# Designing a minibinder against a LamG-like jellyroll domain

Our target is a LamG-like jellyroll fold domain-containing protein from Micromonosporaceae.

Target sequence: MVLESREIPNPGTGPVRFGAAVLMEADDTDAGENVLQKGFSRGHGQFKLQVDGVAGQPSCVLVGTGSSRIFVVTARGSVADGWWHGIECVRTGSDFSIAVDGTILGRTRVPASLSIVNSDPLRIGGKGLSPNNDQFHGAIDDVFVVIGG

Starting binder: GLYVTLVLEDAAGRRYRDRVELDPDARDPPITALRMRRGRDRTADGPDVEHELELVVDGRRRTATSRHRIPRDLVDAPFRFILEIEFDADDRRR

The predicted pose of the binder on its target:
């Protein structure tokens, strides 16, 4: 039996949408934790959704394969308010945006040639929210990645 | 065929793996979408944790449920997730 590992989708230069639902408390001040990440910022190419633990602001990150230039779009406003929020990162051509609960709260531009192809697995970080304990901060659900629009 | 391994990692770094087959006949088809969500809690018999996985493989939706046996005292603890997609090119022998 021959096993080959394949990475979850590589968007290349094409359109990509990725995101998750998150639940964070106002006093959850852990160092910014990655919600969803494929790749790394040094030469691998990357797409990432993260939340700034101090400000509670979500941000989307793109890094082109073979580049160390980091492109970040940060949503205005905090999601660390004790309620579930849906967060979506969208790249189409040179447009790169972040939406929270269906409202675009940040936009930036990236090179249209920015390409993301890597062999790294999709990683999903988070603190689980226990239904039975109610004291935990940070939960992640409804994770998605869609390539090609 | 095409397999997905969902790895759960607890706070101590211990890993729990479940490998599921999504498409036994797959020949390296394009994968254009992925979704993961927590399944309904399974509480009656023990500490099983379920996640629903959905992929779009060659334009077709494929779903699987991944299940992990977790110590009872960790069922409500936070976990990190790693999703690995594997293709076994020699899945059928003749």

Every structure and outcome here is a computer prediction, and none comes from an experiment.

## The binder's third strand

We begin with Ala33Ile/Asp90Ile. As long as this pair is included, the binder is predicted to fall far short of the template, our best design so far. In the template, Ala33 rests against the target's Val146, and Asp90 only grazes its Val2. The variant has no reliable placement, so we cannot read its contacts. A bulky isoleucine may crowd the site where alanine fits, but either substitution could be responsible.

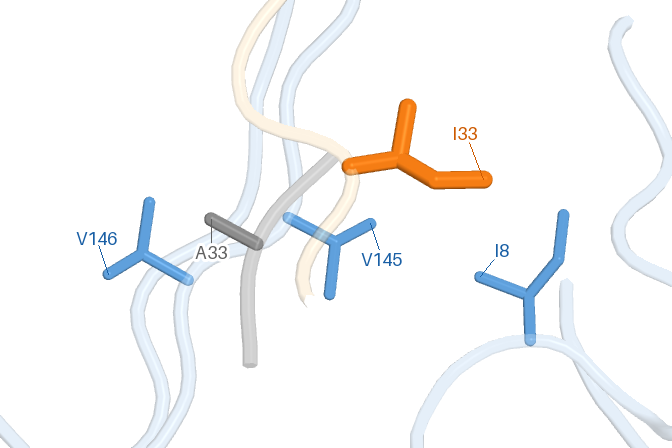
Ala33Ile, laid onto the earlier pose near target Ile8, Val145 and Val146, with the old side chain gray, the new one orange and the target's residues blue. Dashes in these pictures mark polar contacts in a single prediction; the discussion ignores those that don't recur across predictions.

Next, the Arg38Ile/Glu84Leu form is modelled to grip the target far less tightly. Arg38, on the binder's third strand, hydrogen-bonds through its backbone to the target's Asp141, while Glu84, on the sixth, just brushes the target's Pro121. Both substitutions trade a charge for a hydrophobic group. Again the pose is too uncertain to interpret, and this step cannot separate the two.

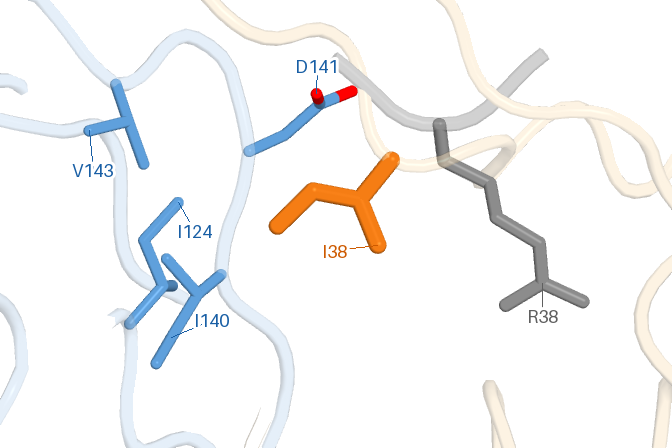
Arg38Ile, with target Ile124, Ile140, Asp141 and Val143.

Now consider Arg35Val: probably looser than the template, by prediction. Arg35 lies lightly against the target's Asp142, Val143 and Phe144. Valine stays near the last two but no longer reaches the aspartate. Although the binder's Arg80 picks up the target's Gln135, losing a positive charge beside an acidic residue may matter more.

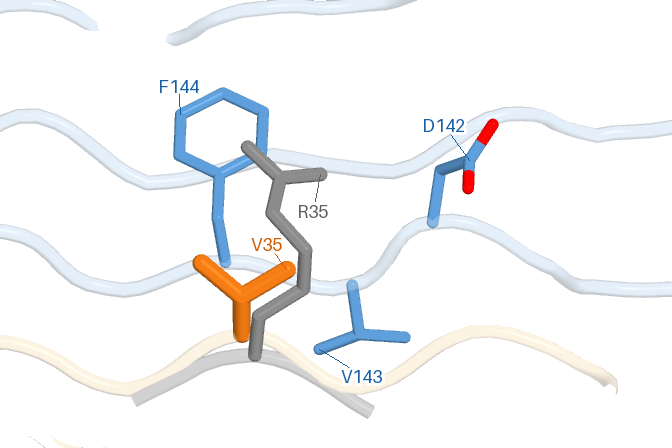
Arg35Val, with target Asp142, Val143 and Phe144.

## The sixth strand and the target's N-terminal stretch

With Tyr3Phe/Phe81Tyr included, the binder is expected to outbind the template. Tyr3, on the first strand, has no steady contact, whereas phenylalanine packs against the target's Met1 and Leu3. Tyr81, on the sixth strand, keeps the backbone pairing and packing that phenylalanine has with the target's Ile124. Elsewhere, the binder's Asp88 leaves the target's Leu3 and hydrogen-bonds to its Val2 backbone, while binder Ala89 and Met36 gain packing on target Val2 and Val143, respectively.

A ring without a hydroxyl plausibly suits the greasy Met1 and Leu3, though neither substitution is tested alone. We carry both forward in the new template.

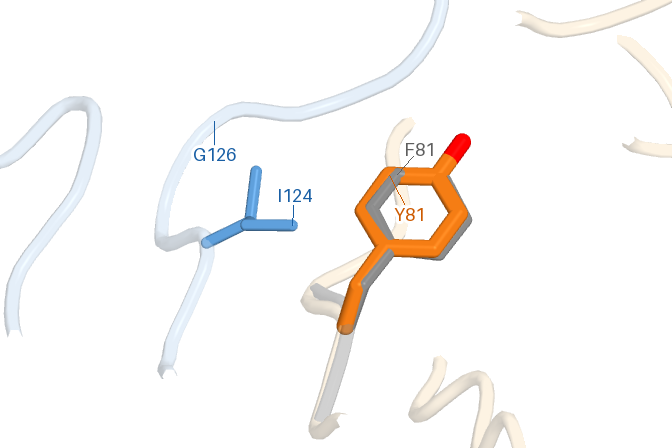
Phe81Tyr, with target Ile124 and Gly126.

The Asp28Asn/Leu83Gln form is computed to hold the target less tightly. Asp28, in a binder loop, forms a salt bridge with the target's Arg6, which neutral asparagine hardly touches. Leu83 pairs backbones with the target's Leu122 and packs against it; glutamine pairs with Ile124 instead, as the pose shifts. New contacts appear, including a salt bridge from binder Arg35 to target Asp142, but the binder's Phe3 and Arg19 leave the target's N-terminus. The lost charge and the lost hydrophobic packing could both contribute.

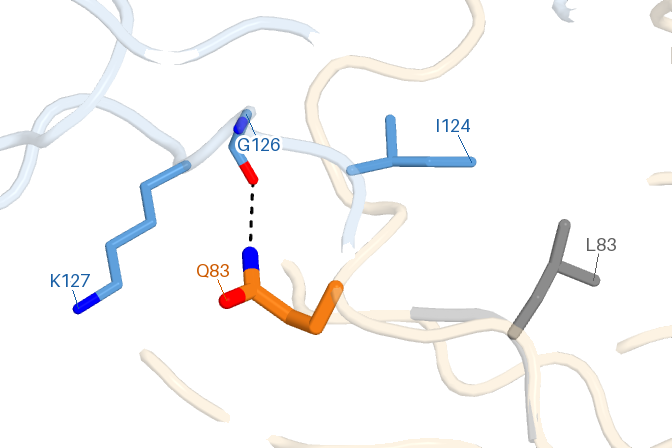
Leu83Gln, with the old binder laid onto the new pose beside target Ile124, Gly126 and Lys127.

Take Arg19Ile: probably indistinguishable from the template in predicted binding. Arg19, on the second strand, packs against the target's Leu3, and the shorter isoleucine only skims it. The binder's Phe87 also loses its packing on the target's Arg6. These contacts seem dispensable here, but with nothing gained we keep the template.

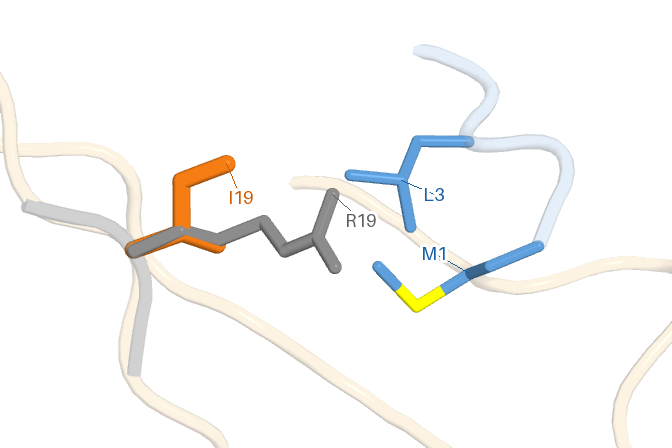
Arg19Ile, with target Met1 and Leu3.

As long as Asp28Ser is present, we expect the binder to underperform the template. Serine is short and uncharged, and the salt bridge to the target's Arg6 gives way to no steady contact at all. The binder's Ile31 gains the target's Ile8, but Phe3 and Arg19 again lose their hold on the N-terminus. Since this substitution stands alone, it suggests that a negative charge facing Arg6 is valuable.

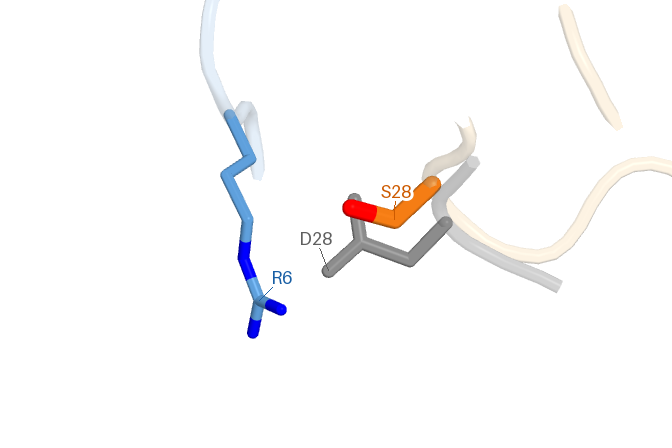
Asp28Ser, with target Arg6.

The Ile85Tyr form has a weaker predicted grip. Ile85, on the sixth strand, pairs its backbone with the target's Arg6 and packs against both Arg6 and Ile8. Tyrosine retains only the Ile8 packing, and the N-terminal contacts of binder Phe3 and Arg19 disappear. Isoleucine is compact and favors strands, so the larger ring may be prying this pairing apart.

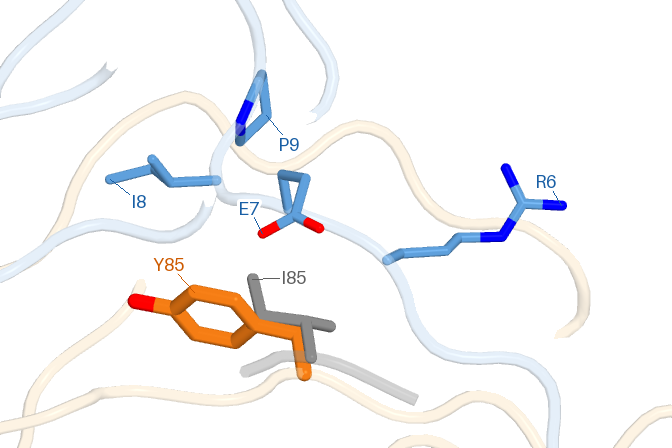
Ile85Tyr, with target Arg6, Glu7, Ile8 and Pro9.

Then comes Asp88Glu: likely looser than the template, as modelled. Asp88 packs against the target's Met1 and hydrogen-bonds to the backbone of its Val2. Glutamate lies against Leu3 instead, and the binder's Phe3 and Arg19 lose their contacts there. The charge is unchanged, so the likely issue is reach: an extra methylene can carry the carboxylate past its partner.

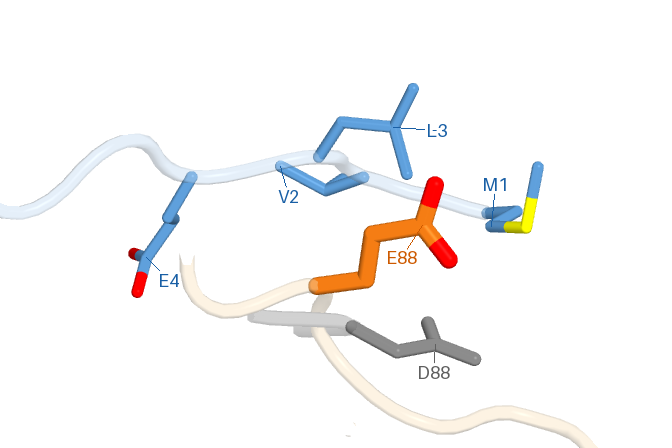
Asp88Glu, with target Met1, Val2, Leu3 and Glu4.

## Around the target's Asp141 and Gln135

With Pro30Asp/Arg38Ile in place, the binder is predicted to trail the template by a wide margin. Pro30, in a loop, grazes the target's Arg6, and aspartate makes no lasting contact despite its complementary charge. Ile38 keeps the backbone hydrogen bond to the target's Asp141 and adds packing on Ile140. The binder's Ile31 reaches target Ile8, while Phe3 and Arg19 come off the N-terminus. This pair alone does not tell us which substitution costs more.

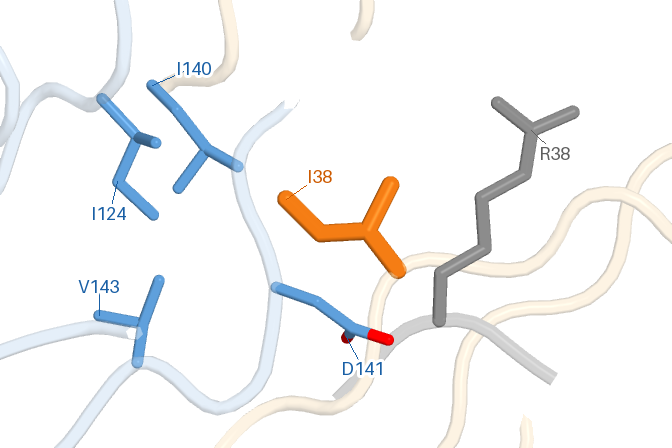
Arg38Ile from the Pro30Asp/Arg38Ile pair, with target Ile124, Ile140, Asp141 and Val143.

The form carrying only Arg38Ile is computed to grip far less tightly. So this substitution is enough for a large loss, and it may account for much of both earlier pairs containing it. Isoleucine again keeps the Asp141 bond and packs on the target's Ile140, while binder Met36 loses target Val143 and binder Phe87 loses target Arg6. Those contacts do not explain so large a drop. Perhaps arginine's charge suits the acidic surroundings of Asp141.

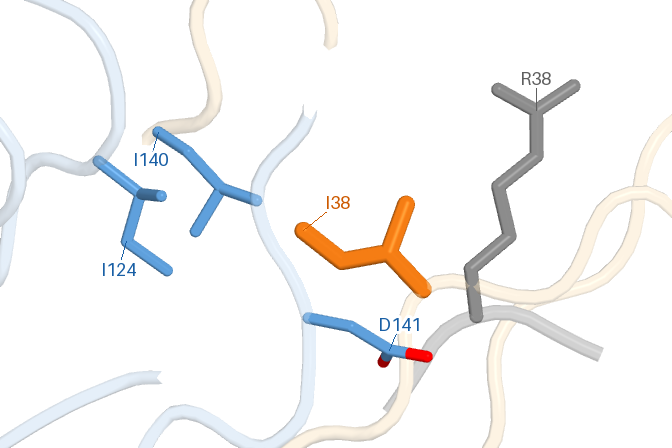
Arg38Ile alone, with target Ile124, Ile140 and Asp141.

Now Arg80Gln: probably tighter than the template, according to the prediction. Arg80, on the sixth strand, simply packs against the target's Gly125. Glutamine lies along Gly125, Gly126, Gly128 and Gln135, and hydrogen-bonds to Arg123, Gln135 and the Gly128 backbone. The binder's Glu9 also gains a salt bridge to the target's Arg123 and packing on Leu129, and its Pro78 meets Gln135.

Why might this work? An amide both donates and accepts hydrogen bonds, and it avoids placing another positive charge near the target's Arg123 and Lys127. This variant becomes the template.

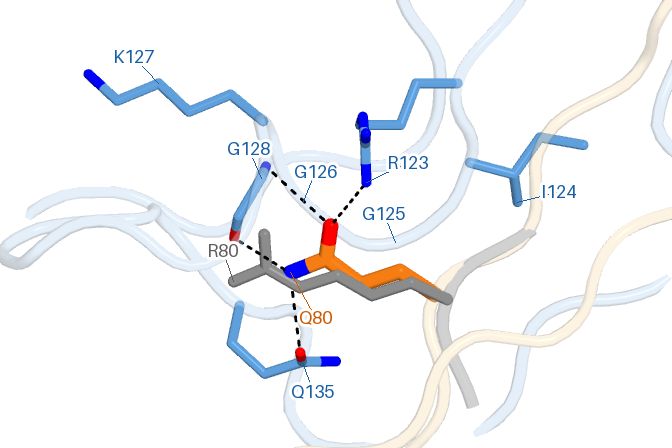
Arg80Gln, with target Arg123, the stretch from Ile124 to Gly128, and Gln135.

## Met36 and the neighboring loop

As long as Ile31Leu/Met36Arg is included, the binder should underperform the template, the prediction says. Ile31, in the loop, packs against the target's Arg6 and Pro9. Met36, on the third strand, packs against its Ile124 and Val143 and pairs backbones with Asp142 and Val143. The variant adopts a different pose, where neither new residue has a steady contact. A charge plausibly fits poorly in methionine's hydrophobic site, though Leu31 may share the blame.

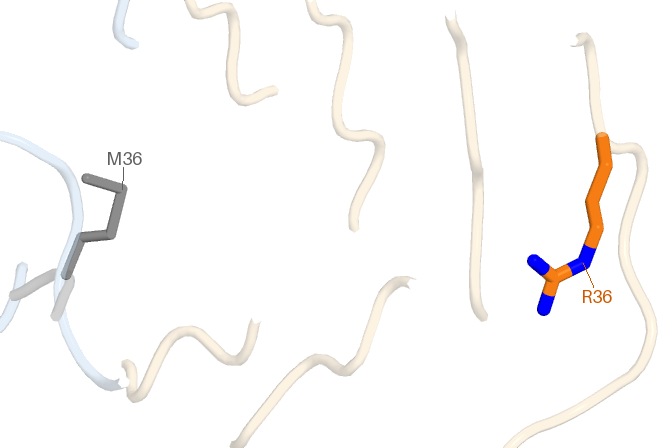
Met36Arg, with the old binder laid onto the new pose and no target residue close enough to draw.

The Asp28Gln/Met36Pro form is also modelled to bind less tightly. The pose changes, and both positions lose their contacts, including the salt bridge to the target's Arg6. Glutamine lacks the charge for that bridge, and proline lacks the backbone NH used in strand pairing. Either could explain the result.

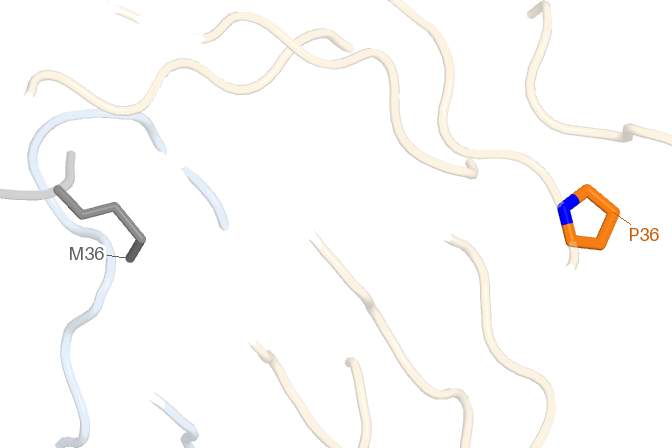
Met36Pro, with the old binder laid onto the new pose and no target residue within drawing range.

Consider Pro29Tyr/Pro30Tyr: probably looser than the template, as computed. Pro29 hydrogen-bonds through its backbone to the target's Arg6, while Tyr29 bonds to the Arg6 backbone and packs on Arg6 and Ile8. Position 30 swaps a glancing contact with Arg6 for one with the target's Ile147. Farther away, binder Arg15 gains target Leu129, but Phe3's packing and Glu9's salt bridge are lost. The prolines may hold the loop in a shape that serves the wider interface.

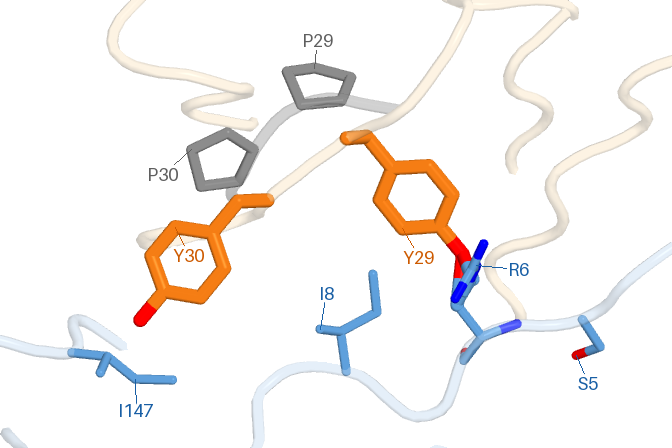
Pro29Tyr/Pro30Tyr, with target Ser5, Arg6, Ile8 and Ile147.

## Facing the target's Arg123

With Glu9Leu included, the binder is predicted to track the template closely. Leucine, on the first strand, keeps the packing on the target's Leu129 but cannot form the salt bridge to Arg123. The binder's Gln80 loses its bond to Arg123, and Pro78 leaves the target's Gln135. However, the binder's Arg15 no longer sits near the like-charged Arg123, which may offset those losses. The template stays.

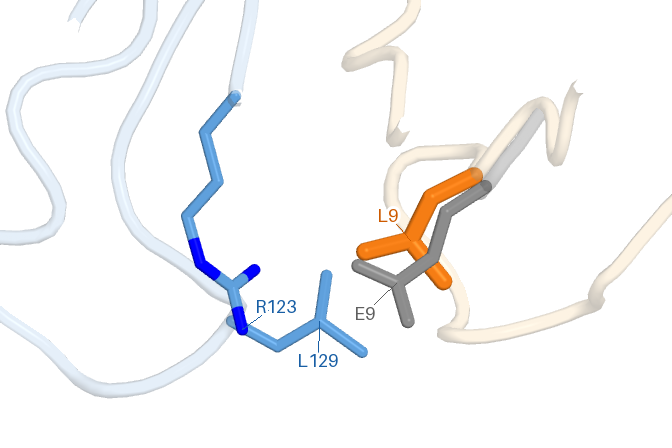
Glu9Leu, with target Arg123 and Leu129.

## The interface as a whole

The best design carries Tyr3Phe/Arg80Gln/Phe81Tyr. Its predicted binding is far better than the starting design's, and its interface is modelled with confidence.

Final binder: GLFVTLVLEDAAGRRYRDRVELDPDARDPPITALRMRRGRDRTADGPDVEHELELVVDGRRRTATSRHRIPRDLVDAPFQYILEIEFDADDRRR

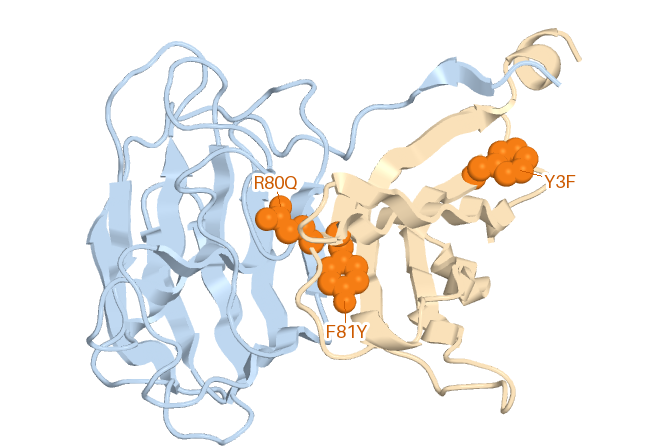
The final complex, with the target pale blue, the binder pale orange and the side chains that differ from the start as orange spheres.

So what does this target want? The predictions favor backbone pairing by the binder's third strand along the target's Asp141 to Ile147, and by its sixth along Leu122 to Ile124 and the N-terminal stretch. They favor hydrophobic side chains there, with isoleucine at binder position 85 and, on evidence from paired substitutions only, Met36, Leu83, a small Ala33, and Phe3 together with Tyr81.

Among polar positions, they favor glutamine at 80 against the target's glycine-rich loop, aspartate at 28 facing its Arg6, the short aspartate at 88 by its Val2, and arginines at 35 and 38 near its acidic residues. Positions 9 and 19 tolerate the hydrophobic replacements tried.

The predictions argue against isoleucine at 38 above all, and against neutralizing Asp28, lengthening Asp88 or placing tyrosine at 85. More tentatively, they discourage arginine or proline at 36 and replacing both loop prolines, Pro29 and Pro30.